The target is a CheW-like domain-containing protein from Pseudomonadota. The site is a patch of beta strands bearing aromatic side chains, bordered by acidic loops and the end of the chain.

Target sequence: MANDIRAVLIPIETDRKLLLPNAMVAEVMAMRSVDDSDVDEDWILGTVLWRGWDIPLIDYGLLTGYQNDEPTALASTDNIAVLKCINHPEDLPYFAVLSRGIPKLQLVSRGDIQLHEEKDVNHHAIASLVSIEDEMADIPNMNYLETQLISLIGEPA

Starting nanobody (VHH) sequence: EVQLVESGGGLVEAGGSLRLSCVASGLISGIHGMAWFRQVPGQEREFVSHIKVEDDETYYADSVKGRFTISRDNAKNAMYLQMNELKPDDTAVYYCAAQVRRSDSTKGFFSQIFWGQGTQVTVSS

The two are predicted to dock like this:
Amino acid sequence: MANDIRAVLIPIETDRKLLLPNAMVAEVMAMRSVDDSDVDEDWILGTVLWRGWDIPLIDYGLLTGYQNDEPTALASTDNIAVLKCINHPEDLPYFAVLSRGIPKLQLVSRGDIQLHEEKDVNHHAIASLVSIEDEMADIPNMNYLETQLISLIGEPA
Amino acid sequence: EVQLVESGGGLVEAGGSLRLSCVASGLISGIHGMAWFRQVPGQEREFVSHIKVEDDETYYADSVKGRFTISRDNAKNAMYLQMNELKPDDTAVYYCAAQVRRSDSTKGFFSQIFWGQGTQVTVSS
Repeated sequence: MANDIRAVLIPIETDRKLLLPNAMVAEVMAMRSVDDSDVDEDWILGTVLWRGWDIPLIDYGLLTGYQNDEPTALASTDNIAVLKCINHPEDLPYFAVLSRGIPKLQLVSRGDIQLHEEKDVNHHAIASLVSIEDEMADIPNMNYLETQLISLIGEPA
Repeated sequence: EVQLVESGGGLVEAGGSLRLSCVASGLISGIHGMAWFRQVPGQEREFVSHIKVEDDETYYADSVKGRFTISRDNAKNAMYLQMNELKPDDTAVYYCAAQVRRSDSTKGFFSQIFWGQGTQVTVSS
């Protein structure tokens, strides 16, 4: 029986990654065209086409203030991680996160994860800060992210 | 506004077949993707299959590949799911979904998802 959890580490910028169970990641793909969403939020990059669905693409690093005041342009070497929503999948079944590099699949034991103090969490989109060996990672607040995105789905005409 | 109506669910013995239908009506010109999801009470809704409206390219969950076939009839605004070699684990309420893109949106996201009311599929052993 497996005692480890398969996890994905998604690089969001320089020294920080997102940590998610592999089961929550639907697909990792190379950067592709991003359609403008007309949303007035700078952390929402637009939409990408995935398996025939238009899904929102977000810049988690920009949302959480991890980047400085100047957003980094999208590059052909960036990746897209498509995530499964767990809150209200009938309203928003998937969204995507910008990956600044290649996400890493890693087996993680419970003893490998060290939780940092809650006082170090500085944004509602961050549920926890953790260390895995020497790497810092965010556990994202999926409820917050999903709720923010659902609130931005257009109204009926 | 898009309305989706599923039909074709029922009771079938393991190894049998069913064909689900989903008919779209209303302001359907913006539909660019259609899909089937399924749900067992107390569990999350699960992706089954998706078809692109533009080119009929198809996608399947691993659990149904080779057994289920999604198709469309553009003239009837209908989508179908042919389910062969049914197993008890396929028992669920099956939902049709459509993703509708607004070409003139100035606010919000471009696509909204519309769901049907669901049709029950029960596979007995």

Every structure and binding outcome here is computed, and none has been checked by experiment. Numbering runs sequentially along each chain, without an antibody scheme.

At the start, binder A35, F37, H50, Q99 and I113 surround target W53, binder R101 forms a salt bridge with target D54, and binder F109 lies on a largely hydrophobic patch that includes target V39, I44, P56 and I153. Each round modifies the best design so far, which I call the reference.

In round 1, the binder bearing K107R is predicted to engage the target about as tightly as the starting design. This CDR3 lysine only grazes target D38 and D40, and the arginine cannot be placed reliably. Keeping a positive charge at the fringe plausibly changes little. K107 stays.

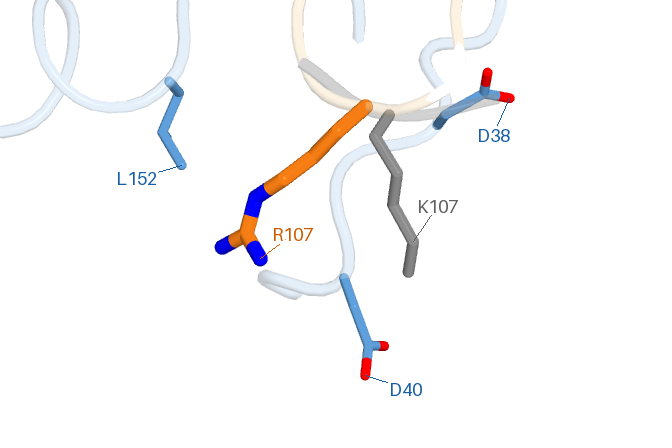
K107R near target D38, D40 and L152, with the old side chain gray, the new one orange and target residues blue. In every panel, a dashed line is a polar contact in that particular model; a bond that most other predictions lack is treated as absent in the text.

Round 2 sets Y59N, S111Q and I113P against the reference, and the prediction is a win on binding. In CDR2, N59 touches target R51 as the tyrosine does. In CDR3, Q111 reaches further than serine and hydrogen-bonds to the backbone of target A157, while P113 keeps target W53 but gives up P93. Binder framework residues E44, R45 and F47 gain contacts, although the R101 salt bridge goes. Proline may set the loop in a useful shape, but no single replacement can take the credit. All three carry forward.

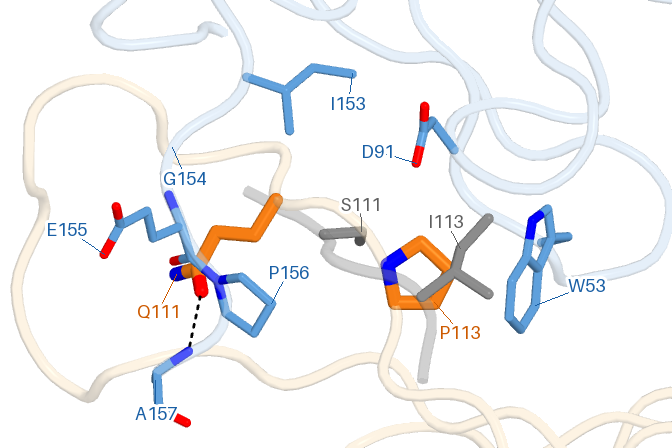
I113P and S111Q with target W53, D91 and I153 through A157.

Round 3 combines K107A, F110L and P113S, a set worth a look because it greatly impairs predicted binding. In the reference, F110 covers target V39, T47, P56 and I153, P113 rests on target W53, and K107 is peripheral. The variant has no dependable pose, so weaker hydrophobic packing or a looser loop is only a guess. The reference stands.

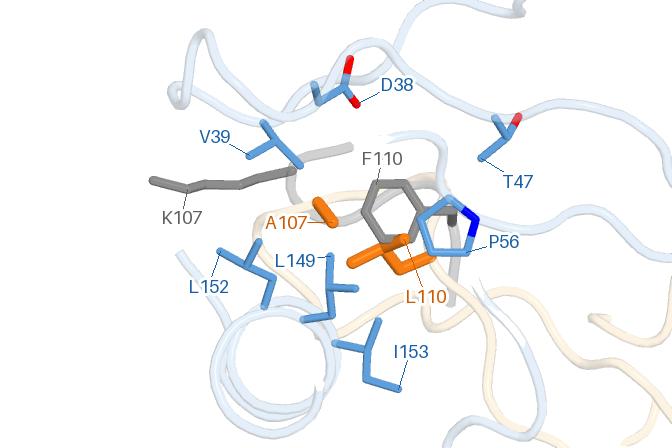
F110L and K107A with target D38, V39, T47, P56 and I153.

In round 4, A35S, G108Y, F109I and F110W together compromise predicted affinity. Beforehand, binder A35 sits against target W53 and F110 occupies the hydrophobic patch, while G108 and F109 skim the acidic loop. The new contacts are uncertain. Tyrosine and tryptophan may crowd CDR3, and serine adds polarity beside an aromatic ring. None is kept.

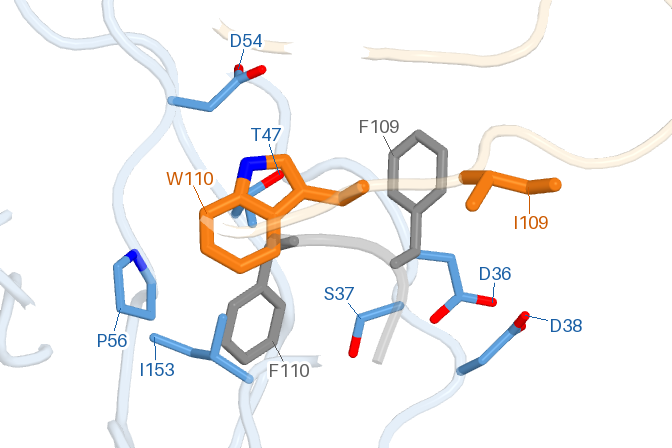
F110W and F109I laid onto the earlier pose, near target D36, D38, T47, P56 and I153.

In round 5, the binder bearing Q111S and Q112K is predicted to engage the target far more tightly than the reference. S111 gives up the hydrogen bond to target A157. K112 retains the glutamine's packing on target I153 and P156, and adds salt bridges to target D91 and E155 and a backbone hydrogen bond with G154. A positive charge between these carboxylates is the likeliest explanation, though it is not tested alone. Both replacements enter the reference.

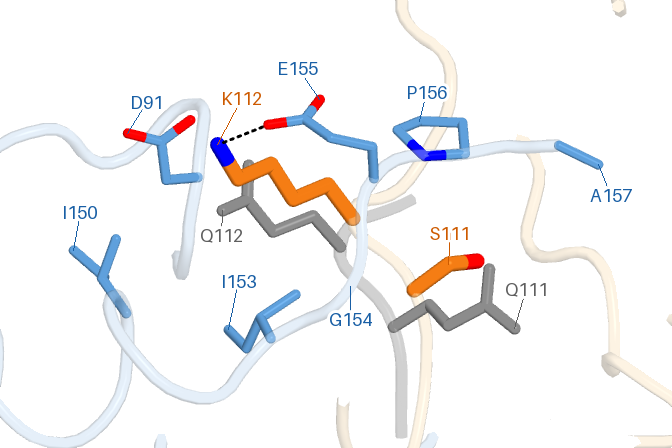
Q112K and Q111S with target D91, I153, G154, E155 and P156.

Against that reference, round 6's F110L, K112R and P113I are expected to lose heavily on binding. Position 110 leaves target T47 and P56 and loses its backbone bond to G154. R112 touches only target I153, with no salt bridges despite its charge. I113 reaches target P93, but binder F37 loses that same contact. The loop appears to sit differently, and the set is dropped.

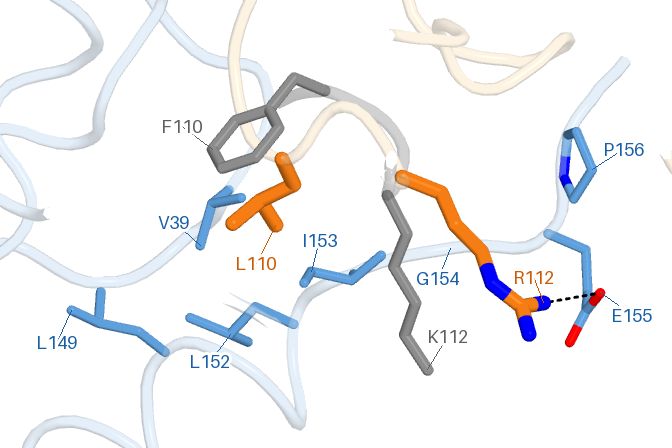
F110L and K112R with target V39, L149 and L152 through P156.

Round 7 brings A35P, Q99M and F109V, which sharply impair modelled binding. Position 35 moves from target W53 to G52. M99 still lies against target W53 and D54 but loses the hydrogen bond to the D54 backbone, as one would expect without glutamine's amide. V109 largely leaves the hydrophobic patch that F109 covers in this reference. Any of these losses could matter, and nothing carries forward.

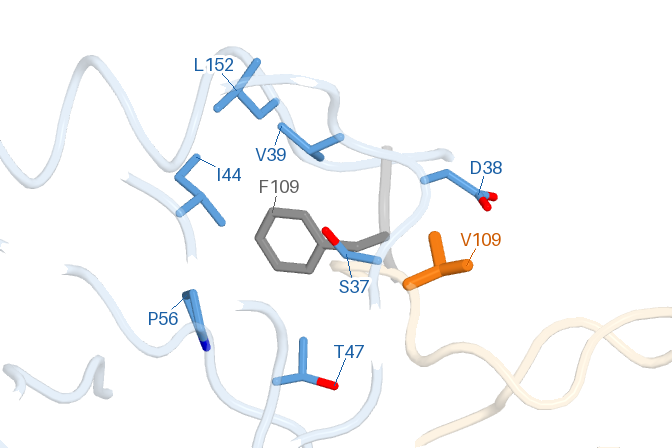
F109V with target S37, V39, I44, T47 and P56.

In round 8, N59R, R102L and S105R severely compromise predicted affinity. Binder N59 lies against target R51, so an arginine there may be repelled. R102 and S105 make only glancing contacts in the reference. With no trustworthy pose for the variant, the cause stays open. The reference is unchanged.

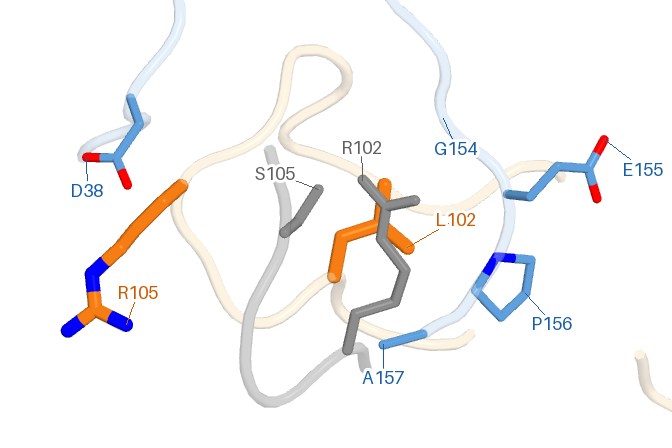
R102L and S105R with target D38 and G154 through A157.

In round 9, the binder bearing N59I, A97I, S105D and G108A is predicted to hold the target far less tightly than the reference. I59 adds target W50 to its R51 contact, and I97 adds target P93 to W53. D105 loses serine's faint contact, and position 108 remains marginal. However, the whole pose shifts, and binder A35 and F37 come off target W53. Extra bulk near that tryptophan may displace its other partners. The set is discarded.

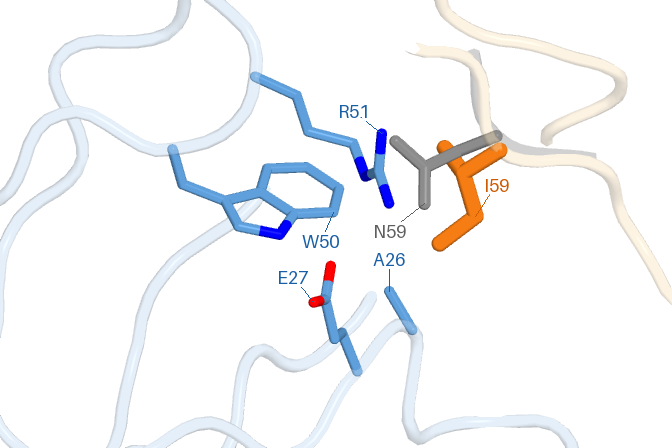
N59I with the old binder laid onto the new pose, near target A26, E27, W50 and R51.

Round 10 sets K52T, D104G, F110L and S111Q against the reference, and the prediction is a win on binding. Binder positions 52 and 104 have no stable target contact before or after. L110 preserves phenylalanine's packing on target T47, P56 and I153 and its backbone bond with G154, while Q111 firms up a light contact with target P156. These small differences do not clearly explain the gain. They do show that leucine can serve at 110, so it need not be the culprit in rounds 3 and 6. All four carry forward.

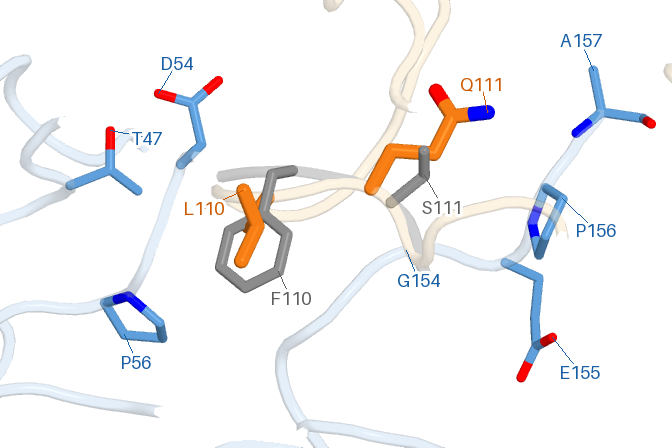
F110L and S111Q with target T47, P56, G154 and P156.

Round 11 combines T52Q, Q111S, K112Q and P113I, which deserve a look because they greatly impair predicted binding. Position 52 still makes no steady contact, and S111 lets go of target P156. Neutral Q112 loses the salt bridges to target D91 and E155, along with the backbone bond. As in round 6, I113 gains target P93 while binder F37 loses it. Both charge and loop shape may contribute, and the reference stays.

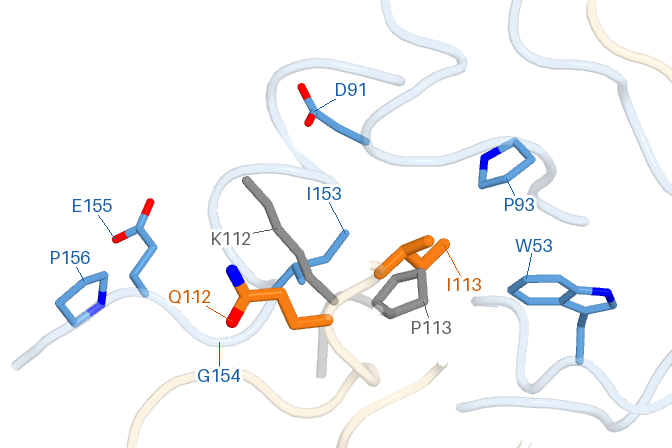
K112Q and P113I with target W53, D91, P93 and E155.

In round 12, the R102P replacement boosts predicted affinity. The arginine only brushes target D36, and the proline has no steady contact at all. Its neighbour R101, however, gains salt bridges to target D35 and D54. Since this is a lone replacement, the gain belongs to it, perhaps because proline restricts the backbone in a way that points R101 at the acids. P102 is kept.

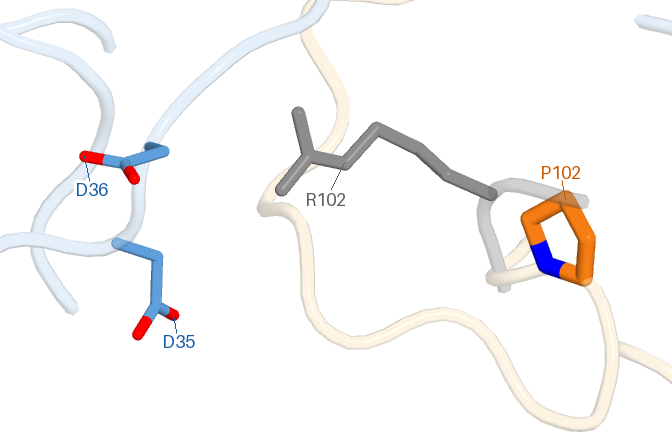
R102P with target D35 and D36.

In round 13, the binder bearing N59Y and K112R is predicted to engage the target far less tightly than the reference. R112 keeps lysine's salt bridges and backbone bond. Y59 still touches target R51 but loses asparagine's hydrogen bond to its backbone, which binder H50 now bonds instead. Salt bridges from binder E44 to target K84 and from binder D62 to target R51 also disappear. The framework may be seated less well, but either replacement could be responsible. Neither is kept.

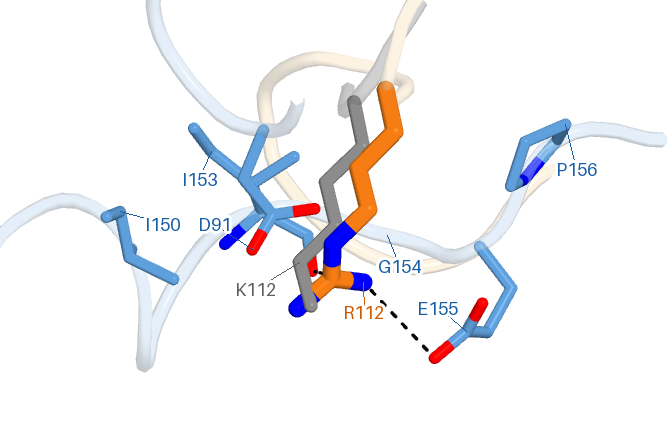
K112R with target D91, I153, G154, E155 and P156.

Against the reference, round 14's N59R, F109N, L110T and P113M are expected to lose heavily on binding. No reliable pose emerges. Judging from the old contacts, R59 would bring like charge to target R51, T110 would offer less hydrophobic surface to target V39, P56 and I153, and M113 would remove the rigid ring beside target W53. F109 is only lightly engaged beforehand. The set is dropped.

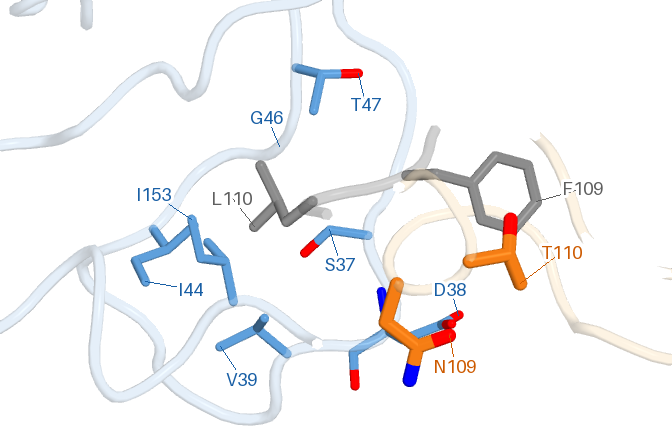
F109N and L110T laid onto the earlier pose, near target S37, V39, I44, T47 and I153.

Round 15 pairs R101P with K112L, which sharply impairs modelled binding. In the reference, R101 pairs with target D35 and D54, and K112 with target D91 and E155. The variant cannot be placed with confidence, but neither new side chain can form a salt bridge, so lost charge pairing is a reasonable inference. R101 and K112 stay.

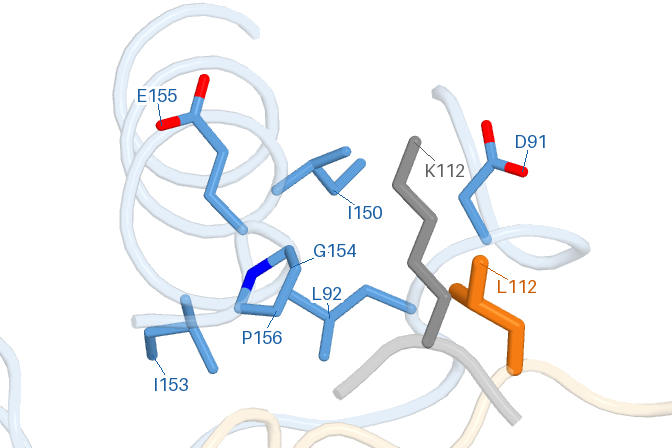
K112L with target D91, I153, G154, E155 and P156.

In round 16, A35M and F109L severely compromise predicted affinity. M35 still touches target W53, and L109 makes fuller contact than the phenylalanine, reaching target I44, P56 and L152. Meanwhile, binder E44 loses target K84 and binder F47 loses target W50. Local gains seem to come at the framework's expense, possibly because methionine needs more room than alanine. Neither carries forward.

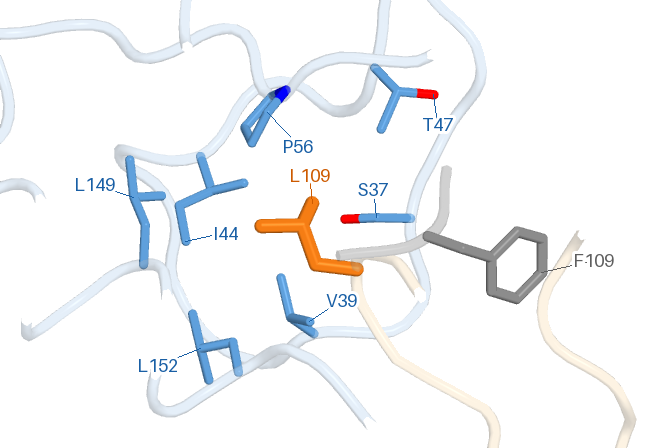
F109L with the old binder laid onto the new pose, near target V39, I44, P56 and L152.

In round 17, the binder bearing N59Y, L110F and P113I is predicted to hold the target far less tightly than the reference. Y59 again lacks the bond to the backbone of target R51, and F110 retains only target I153 from leucine's broad patch. I113 again gains target P93 as binder F37 loses it. Phenylalanine fits well at 110 in earlier references containing P113, so its poor fit here probably depends on context. The reference stands.

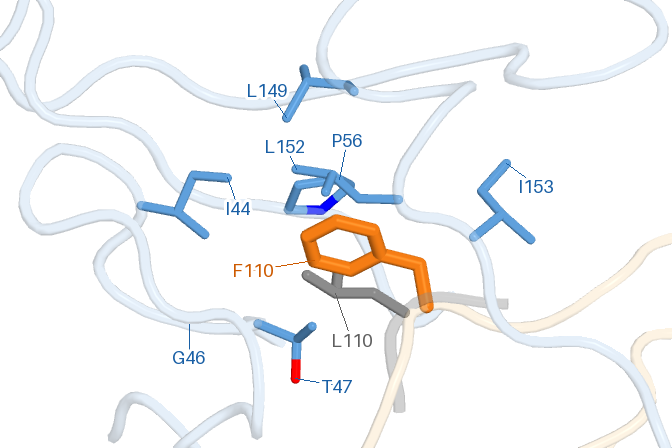
L110F with target I44, T47, P56, L152 and I153.

The best design overall is the one from round 12, predicted to bind far better than the start, with a confidently modelled interface. It carries K52T, Y59N, R102P, D104G, F110L, S111Q, Q112K and I113P.

Final sequence: EVQLVESGGGLVEAGGSLRLSCVASGLISGIHGMAWFRQVPGQEREFVSHITVEDDETNYADSVKGRFTISRDNAKNAMYLQMNELKPDDTAVYYCAAQVRPSGSTKGFLQKPFWGQGTQVTVSS

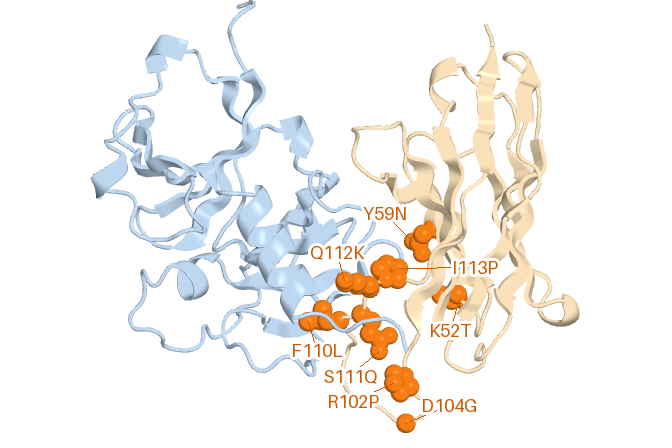
The whole final complex, with the target pale blue, the binder pale orange and side chains that differ from the start as orange spheres.

For this target, the predictions favor a binder that wraps target W53 with compact residues at A35, A97 and P113, supported by F37, H50 and a hydrogen-bonding Q99. They favor positive charges facing the acidic rim, with K112 between target D91 and E155, and R101 between target D35 and D54, helped by proline at 102. Position 110 suits leucine or phenylalanine, provided the loop lays it on target T47, P56 and I153. Asparagine at 59 suits target R51, while framework E44 and F47 meet target K84 and W50.

The predictions disfavor variants that neutralize 101 or 112, enlarge 35 or 97, put arginine at 59 or replace P113, and even arginine at 112 appears only in losing designs. These warnings come from combined replacements, so treat them as tendencies, and judge any new local contact by whether the rest of the interface stays seated.